# Shaping a minibinder against a Streptomyces UbiC-associated domain

The target is a UbiC transcription regulator-associated domain-containing protein from Streptomyces, possibly just one domain of it. Its site consists mainly of strands, with hydrophobic side chains bordered by charged ones.

Target sequence: MRALIRPDVDWPHDVEVADSSPCRATDELAERLDVEPGTVLQRQVVECLDPGGRSAMLVTSWWPGRRRPHHDYVAEIDVIALDADQAHALGLTVDTAAYRLLRTRIDTAGRPVETADLILPMDRWTIRL

Starting minibinder, 94 residues: ALLSARIVPLPDPGRIAIEFEDDDGRLRVSPDADRVVFRSGDREYELRLRRDGDDATLTFANGARIIVDLRRYPPDSPAYRLARRRFERRLRRR

Predicted complex (target, then binder):
Amino acid sequence: MRALIRPDVDWPHDVEVADSSPCRATDELAERLDVEPGTVLQRQVVECLDPGGRSAMLVTSWWPGRRRPHHDYVAEIDVIALDADQAHALGLTVDTAAYRLLRTRIDTAGRPVETADLILPMDRWTIRL
Amino acid sequence: ALLSARIVPLPDPGRIAIEFEDDDGRLRVSPDADRVVFRSGDREYELRLRRDGDDATLTFANGARIIVDLRRYPPDSPAYRLARRRFERRLRRR
């Protein structure tokens, strides 16, 4: 049975920060955030835990500077096969099918404030856009 | 090469796109069919497209679903303008 999730989910259970390391914007991230390639970005990898303490989804977020308030988002969906790190974190096998939900949060003027990849196993989630 | 399929609300109300690259390197919007195939890596996925009022549901063969709220992007919203800009940019890049 699949649970329903929206891209702007406010996760109601525990999270575990797996990594928190700054990076420089790749061409893709620069386009998603409307910044110059090479811009310093904050980056956070979070495991969102279910009530049993197992990872239900993975979220990687990127943003420039300080976190800014957002008003809305746009979302795009890709389908991927889990790599070894993703599979390990989610307690699944490598190559398990998952959504890669690309979420870009925007301010009231439509400027990107944060972009994220949500990794959602296809057997566990229905996405409502 | 076929790019990863993406599901993007189109600027026109009540429309969605599944972006993929055809043999000529052009990005294509979803056809007006009730069934589509998209490819990601070396895997293929068959989706059924069904529209019901303001919802469009894409259903994979394994029962997985993506439900698109066709009212999500009102024409004057910043989200609509960003989605439109990204869609048009992809068409130009092919």
């Amino acid at each position: 049975m699949r649970a329903l999730i929206r891209p702007d989910v406010d996760w109601p259970h525990d999270v575990e920060v797996a990594d928190s390391s700054p990076c420089r914007a790749t061409d893709e991230l620069a386009e998603r955030l409307d910044v110059e390639p090479g811009t310093v970005l904050q980056r956070q990898v979070v495991e969102c835990l279910d009530p049993g303490g197992r990872s239900a989804m993975l979220v990687t977020s990127w943003w420039p500077g300080r976190r800014r308030p957002h008003h809305d988002y746009v979302a795009e969906i890709d389908v991927i096969a889990l790599d070894a790190d993703q599979a390990h974190a989610l307690g699944l096998t490598v190559d398990t099918a998952a959504y890669r939900l690309l979420r870009t949060r925007i301010d009231t003027a439509g400027r990107p404030v944060e972009t994220a990849d949500l990794i959602l196993p296809m057997d566990r989630w229905t996405i409502r856009l | 090469a076929l790019l990863s399929a993406r599901i993007v609300p189109l600027p026109d109300p009540g429309r969605i796109a599944i972006e993929f690259e055809d043999d000529d390197g052009r990005l294509r919007v979803s056809p007006d069919a009730d069934r589509v195939v998209f490819r990601s890596g070396d895997r293929e996925y068959e989706l059924r497209l069904r529209r019901d009022g303001d919802d469009a549901t894409l259903t994979f063969a394994n029962g997985a679903r993506i439900i698109v709220d066709l009212r999500r992007y009102p024409p004057d919203s910043p989200a609509y303008r960003l989605a439109r800009r990204r869609f048009e940019r992809r068409l130009r890049r092919r």

All structures and outcomes here are computed predictions, and nothing has been measured. Each round mutates the binder and compares the result with the reference, the best design so far.

## The paired strands and their surroundings

Q: Round 1 puts phenylalanine in place of Gly63, proline in place of Arg65 and asparagine in place of Ile66. Gly63 grazes target Arg2, Arg65's backbone bonds to target Tyr99 and Ile127, and Ile66 rests against target Ile77, Tyr99 and Leu129. What happens?

A: The variant scores about level with the reference, which stays. The binder shifts, and Asn66 pairs with the backbone of target Arg124 and Thr126. This alternative pairing may offset the loss of the original.

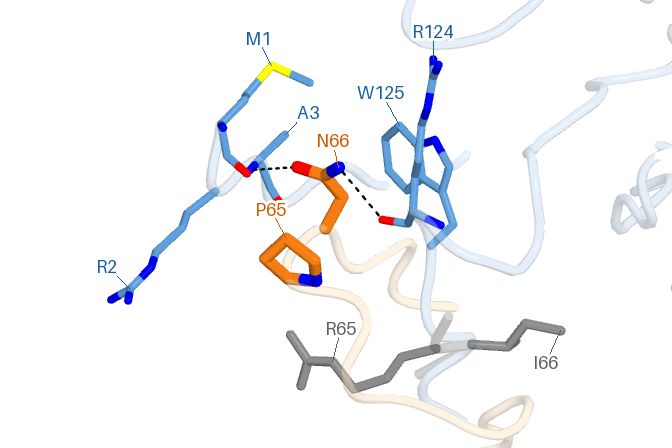
Asparagine in place of Ile66 and proline in place of Arg65 near target Met1, Ala3 and Arg124, with the old binder overlaid on the new pose (old side chains gray, new orange, target blue). Each close-up shows one of several predicted models, with close polar atoms joined by dashes; only those that persist from model to model count as bonds in the text.

Q: Round 2 tries isoleucine in place of Phe60, leucine in place of Arg65 and isoleucine in place of Asp69. Phe60 covers target Val79, Tyr99 and Met122, while the others pair backbones with target Ile127 and Leu129. How does it fare?

A: It scores far below the reference, and no reliable binding arrangement emerges. Disturbing aromatic packing and the pairing strand together may be too much.

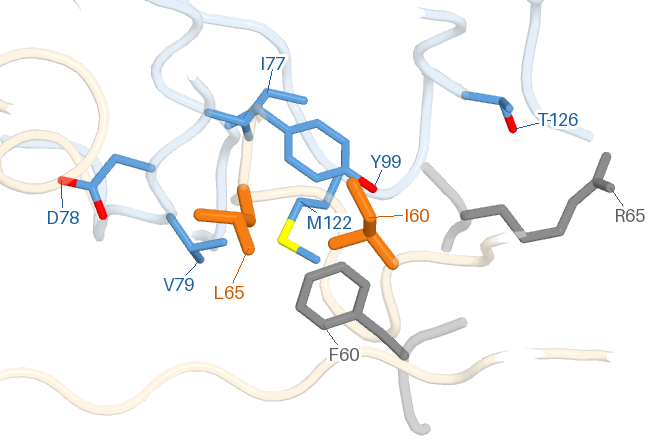
Isoleucine in place of Phe60 and leucine in place of Arg65, overlaid on the earlier pose near target Val79, Tyr99 and Met122.

Q: Round 3 combines isoleucine in place of Phe60, tryptophan in place of Arg72 and histidine in place of Arg86. Phe60 covers the Val79 patch on the target, and the arginines form salt bridges with target Asp72 and Glu76, respectively. What follows?

A: This design lands far below the reference and cannot be placed with confidence. Lost charge and lost packing are both plausible causes.

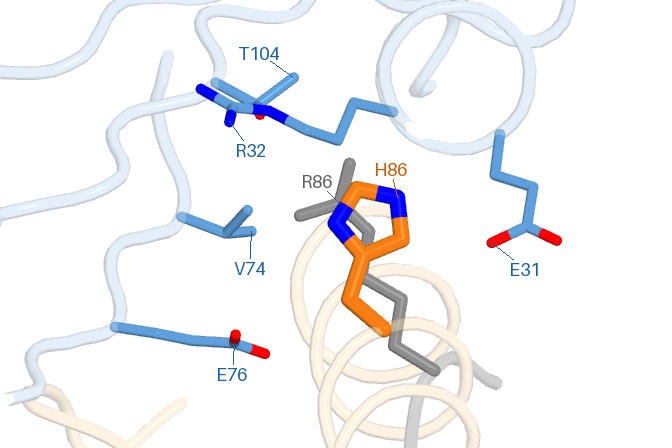
Histidine in place of Arg86, near target Arg32, Glu76 and Thr104.

Q: Round 4 has leucine in place of Phe60, proline in place of Ala64 and glycine in place of Arg65. The first two touch target Met122, and Arg65 pairs with target Ile127. What is the result?

A: It scores below the reference. Leu60 meets target Met122 and Asp123 in a shifted pose, and binder Asp69 stops pairing with target Leu129. Proline and glycine both favor strands poorly, which may explain the slippage.

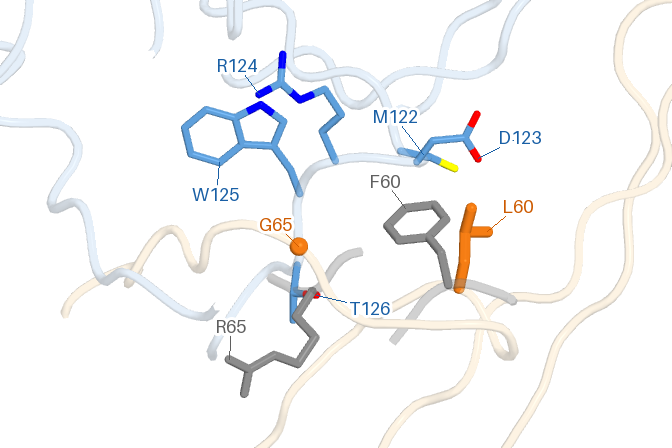
Leucine in place of Phe60 and glycine in place of Arg65 near target Met122, Asp123 and Thr126, with the old binder overlaid on the new pose.

## The first strand and the helix

Q: Round 5 introduces serine in place of Ala1, isoleucine in place of Ala5 and phenylalanine in place of Arg86. Ala1 has no lasting contact, Ala5 brushes target Ile77 and Asp78, and helix residue Arg86 bonds to target Arg32, Glu76 and Thr104. How does this compare?

A: It scores above the reference and replaces it. The pose shifts: Ser1 meets target Asp78, Phe86 lies against target Val74, and binder Ile5 and Leu2 pair backbones with target Ile77 and Val79. Strand-favoring isoleucine and hydrophobic helix packing may both help, though neither is tested alone.

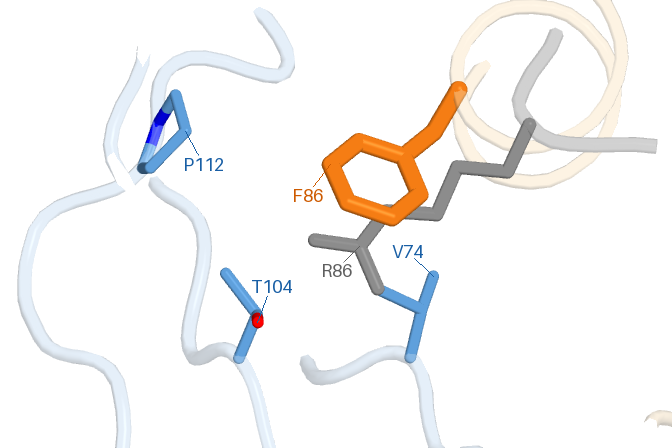
Phenylalanine in place of Arg86 near target Val74, Thr104 and Pro112, with the old binder overlaid on the new pose.

Q: Round 6 uses valine in place of Ile5, glycine in place of Asp55 and glycine in place of Leu82. These respectively pair with target Ile77, form a salt bridge with target Arg128 and touch target Ala109 and Gly110. Where does it land?

A: Below the reference. Val5 keeps the pairing, but Gly55 loses the salt bridge and Gly82 hardly reaches the target. Glycine may also loosen the strand and helix.

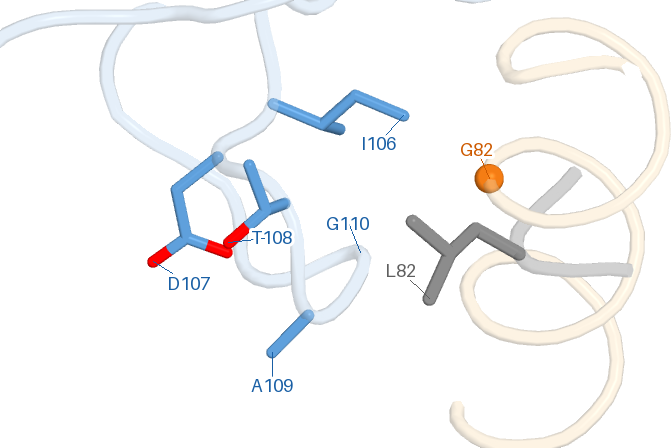
Glycine in place of Leu82, near target Ile106, Ala109 and Gly110.

## The hydrophobic center and its rim

Q: Round 7 sets tryptophan in place of Ile66, proline in place of Arg71 and tryptophan in place of Phe86. Ile66 sits among target Ile77, Tyr99 and Leu129, Arg71 has no stable partner, and Phe86 touches target Val74. What happens?

A: The score falls far below the reference. Both tryptophans make contact, but binder Arg65 loses its pairing with target Ile127. The bulk at position 66 may pry the strands apart.

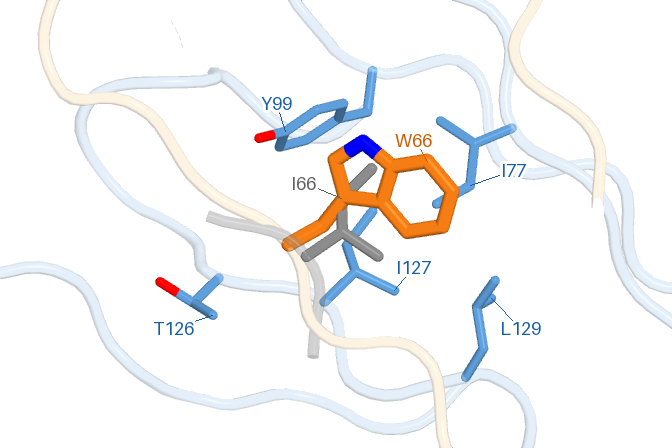
Tryptophan in place of Ile66, near target Ile77, Tyr99, Ile127 and Leu129.

Q: In round 8, what comes of leucine in place of Ala64, a strand residue touching target Met122?

A: This single mutation scores below the reference. Leu64 reaches target Arg2 and Met122, but binder Phe60 loses target Val79, Tyr99 and Met122. The larger side chain probably crowds the ring off its patch.

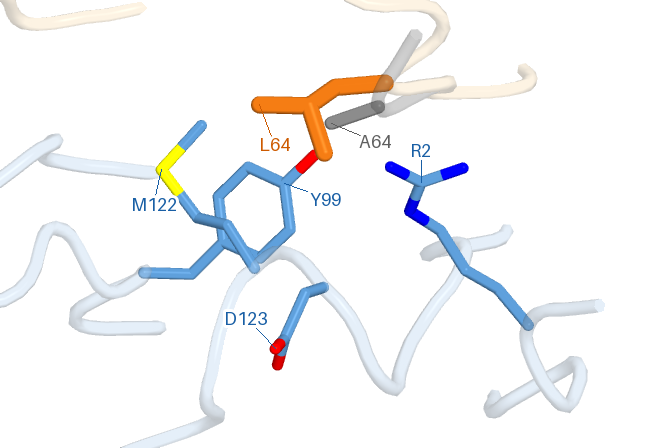
Leucine in place of Ala64, near target Arg2, Tyr99 and Met122.

Q: Round 9 brings leucine in place of Arg6, tyrosine in place of Gly63 and isoleucine in place of Phe87. Arg6 forms a salt bridge with target Glu76, Gly63 skims target Arg2, and Phe87 touches target Val74. How does it do?

A: It ends far below the reference, without a dependable pose. Leucine cannot keep the salt bridge and tyrosine may not fit, but no contacts are available to confirm either idea.

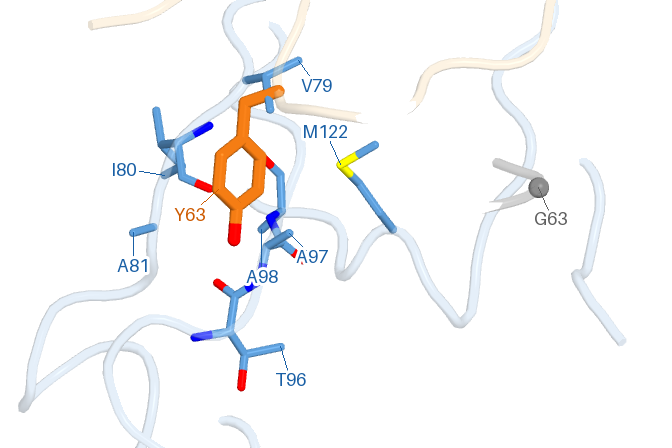
Tyrosine in place of Gly63, overlaid on the earlier pose near target Val79, Ala97 and Met122.

## The loop and the neighboring strand

Q: Round 10 tests alanine in place of Phe60, isoleucine in place of Val68 and methionine in place of Arg72. Phe60 covers target Val79, Tyr99 and Met122, Val68 grazes target Leu129, and loop residue Arg72 holds target Asp72 and Tyr73. What results?

A: The variant scores far below the reference. In a shifted pose Ile68 settles against target Leu129, but Ala60 only brushes target Met122 and Met72 disengages. Those losses probably outweigh the added packing.

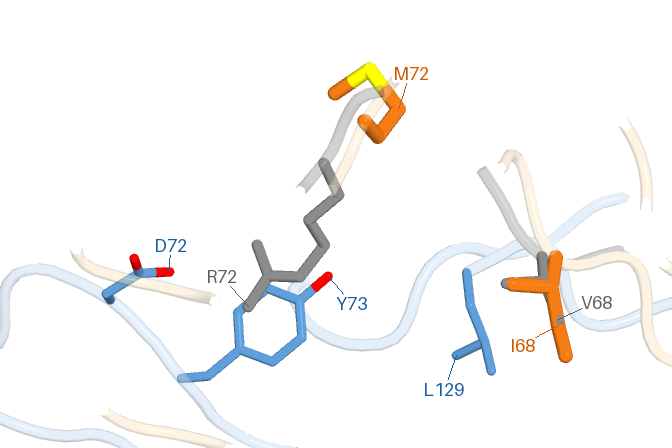
Methionine in place of Arg72 and isoleucine in place of Val68, near target Asp72, Tyr73 and Leu129.

Q: Round 11 has only lysine in place of Arg72, the partner of target Asp72 and Tyr73. What is the effect?

A: The score is essentially unchanged, and the reference stays. Lys72 still lies against target Tyr73 but lacks the salt bridge and hydrogen bond, suggesting that those bonds are dispensable when charge and packing remain.

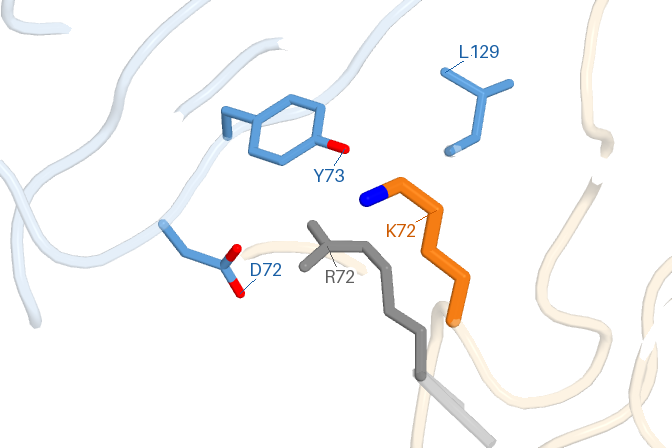
Lysine in place of Arg72, near target Asp72, Tyr73 and Leu129.

Q: Round 12 puts glutamate in place of Gly63, tyrosine in place of Arg65 and phenylalanine in place of Arg72. The originals respectively skim target Arg2, pair with target Ile127 and hold target Asp72 and Tyr73. Where does this score?

A: Far below the reference. Glu63 gains a salt bridge with target Arg2 and Tyr65 meets target Trp11 and Trp125, but the binder moves. Phe72 loses contact, and binder Arg6 leaves target Glu76. The new contacts apparently cost more elsewhere than they provide.

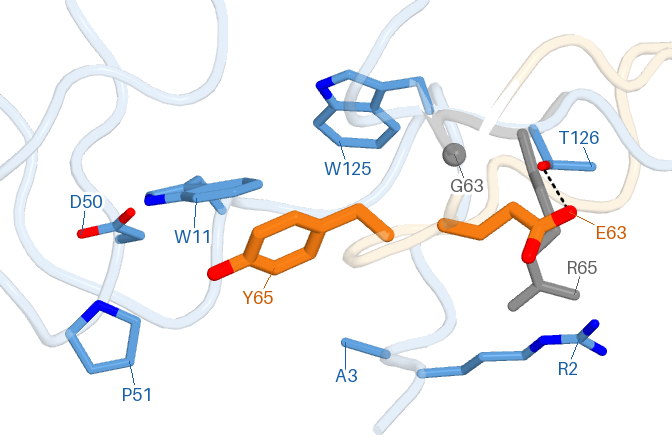
Tyrosine in place of Arg65 and glutamate in place of Gly63 near target Arg2, Trp11 and Trp125, with the old binder overlaid on the new pose.

## The sheet at and behind the interface

Q: In round 13, what follows from methionine in place of Leu27, a third-strand residue with no lasting target contact?

A: The design scores above the reference and takes over that role. Met27 has no lasting target contact either, so the contacts do not explain the gain. An effect on the binder's own packing is possible.

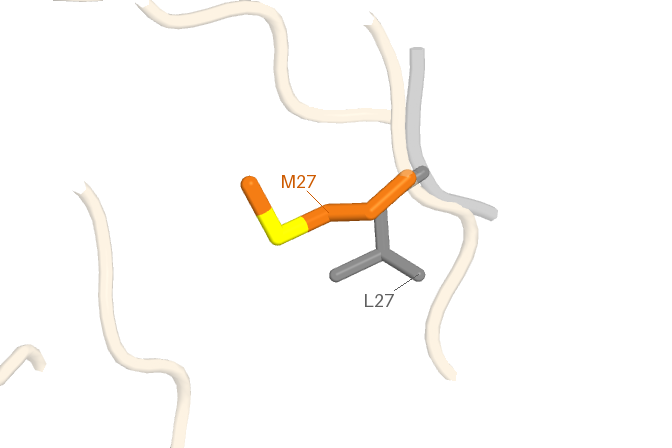
Methionine in place of Leu27, with no target residue near enough to draw.

Q: Round 14 tries tyrosine in place of Leu3, leucine in place of Gly63 and valine in place of Ile66. Leu3 lies along target Val79, Gly63 grazes target Arg2, and Ile66 contacts target Ile77, Tyr99 and Leu129. How does it fare?

A: It comes in far below the reference. Tyr3 keeps the old contacts, but Val66 misses target Tyr99 and binder Phe60 loses its patch. A disrupted hydrophobic center is the likely cause.

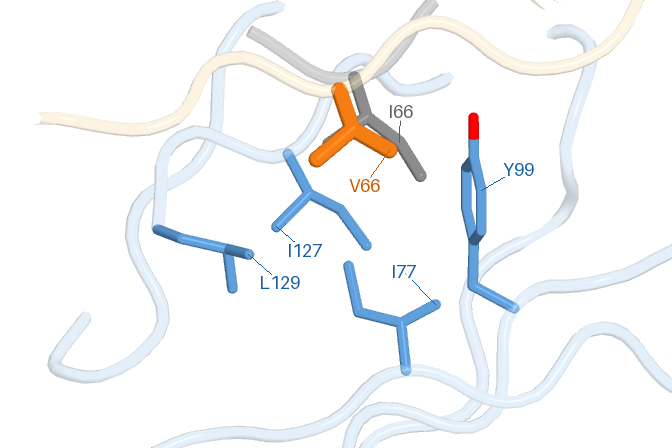
Valine in place of Ile66, near target Ile77, Tyr99 and Leu129.

Q: Round 15 combines methionine in place of Gly63, phenylalanine in place of Ile66 and leucine in place of Phe87. Gly63 borders target Arg2, Ile66 sits against target Ile77, Tyr99 and Leu129, and Phe87 now lacks a stable contact. What happens?

A: The result is far below the reference, with no trustworthy placement. Added bulk at positions 63 and 66 may obstruct strand pairing, though this is conjecture.

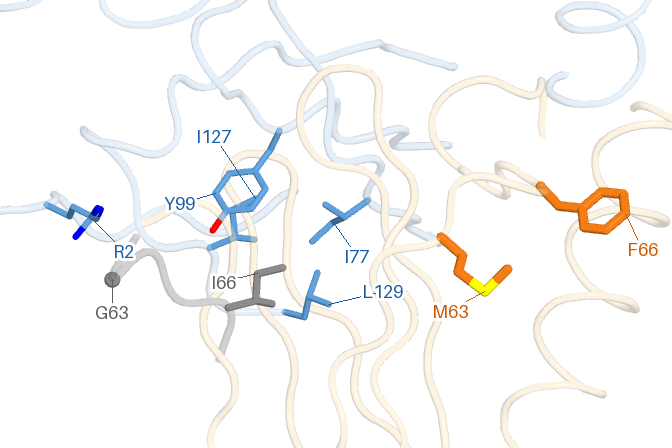
Phenylalanine in place of Ile66 and methionine in place of Gly63, overlaid on the earlier pose near target Arg2, Ile77 and Tyr99.

## The helix face and the strand edges

Q: Round 16 introduces leucine in place of Phe20, leucine in place of Ala83 and serine in place of Phe87. Helix residue Ala83 just reaches target Val74, while Phe20 in the sheet and Phe87 in the helix have no lasting target contact. How does it compare?

A: It scores above the reference, and all three mutations carry forward. Leu83 rests on target Val74, while Leu20 and Ser87 have no stable target partner. Binder Leu2 and Ile5 gain packing with target Ile80 and Ile77. Fuller hydrophobic coverage may help, but no mutation can be credited alone.

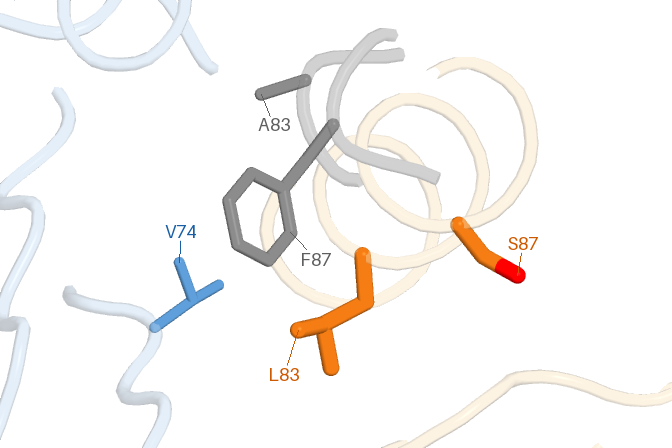
Leucine in place of Ala83 and serine in place of Phe87 near target Val74, with the old binder overlaid on the new pose.

Q: Round 17 uses valine in place of Ile67, which touches target Thr126 and Arg128 and pairs backbones with target Ile127 and Leu129. What changes?

A: It roughly ties with the reference, which is retained. Val67 loses target Thr126 but keeps the rest, suggesting that backbone pairing matters more here than isoleucine's extra carbon.

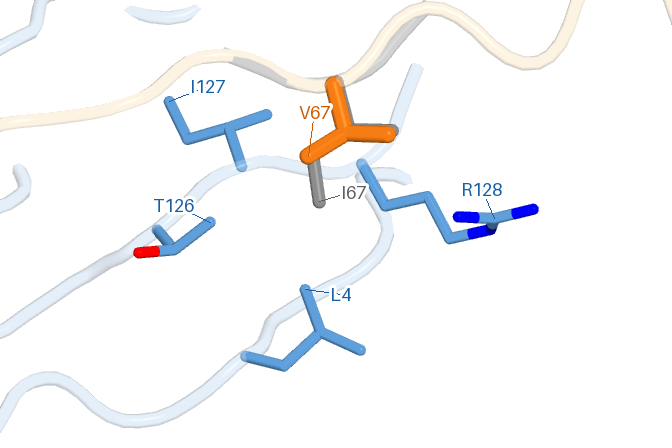
Valine in place of Ile67, near target Thr126, Ile127 and Arg128.

Q: Round 18 sets alanine in place of Arg72 and glutamine in place of both Arg90 and Arg93. These form salt bridges with target Asp72, Glu76 and Glu31, respectively. What is the outcome?

A: The design scores below the reference. Ala72 and Gln90 lose contact, while Gln93 hydrogen-bonds to target Glu31. Together, the positive charges probably help by complementing this acidic rim.

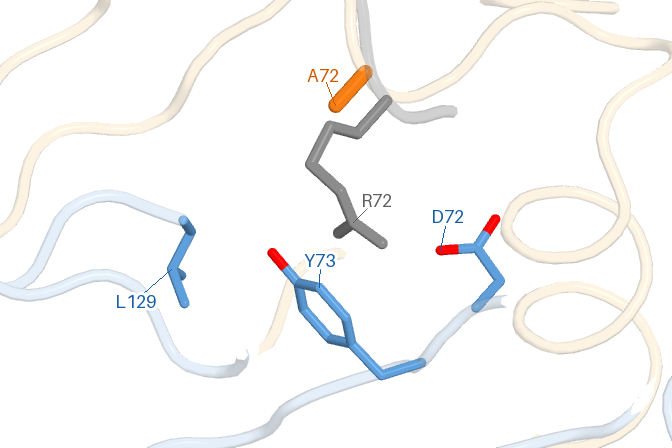
Alanine in place of Arg72, near target Asp72, Tyr73 and Leu129.

Q: In round 19, what about alanine in place of Leu3, which meets target Val79 through both backbone and side chain?

A: It scores below the reference. Ala3 keeps the backbone bond but loses the packing, and binder Ile5 loses its packing with target Ile77. Pairing on this edge seems to benefit from hydrophobic cover.

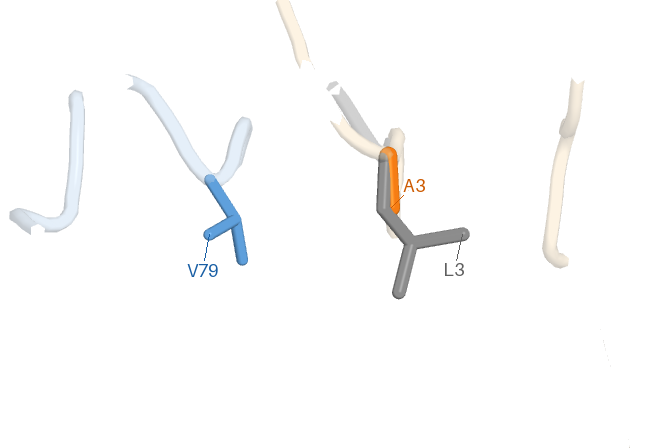
Alanine in place of Leu3, beside target Val79.

## The whole interface

The best design comes from round 16 and scores far above the start, with a confidently predicted interface. Its new residues are Ser1, Ile5, Leu20, Met27, Leu83, Phe86 and Ser87.

Final sequence: SLLSIRIVPLPDPGRIAIELEDDDGRMRVSPDADRVVFRSGDREYELRLRRDGDDATLTFANGARIIVDLRRYPPDSPAYRLLRRFSERRLRRR

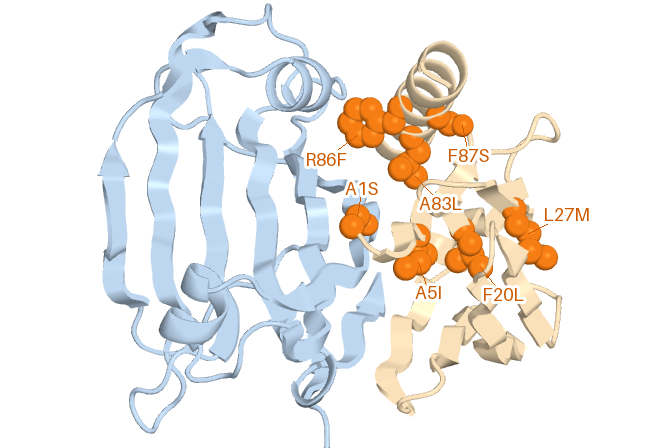
The final complex, with the target pale blue, the binder pale orange and side chains that differ from the start as orange spheres.

The predictions favor a binder that pairs with two target strands. Binder Leu2, Leu3 and Ile5 run along target Ile77 to Ile80, with leucine preferred over alanine at position 3. Binder positions 65 to 69 pair with target Ile127 and Leu129, and either isoleucine or valine serves at 67.

Between these edges, the favored binder keeps aromatic Phe60, small Ala64 and medium-sized, branched Ile66 against target Ile77, Val79, Tyr99, Met122 and Leu129. Only position 64 is tested alone. Hydrophobic helix residues at 82, 83 and 86 cover target Val74. Around the rim, positive binder residues at 6, 72, 90 and 93 face target acids, while binder Asp55 and Asp69 meet target Arg128.

The predictions generally disfavor shrinking binder Phe60, resizing Ile66, adding bulk at 63 or 64, putting glycine into contacting strands or the helix, and removing several rim charges at once. A new local contact is seldom expected to improve binding if it displaces the central packing or the strand pairing.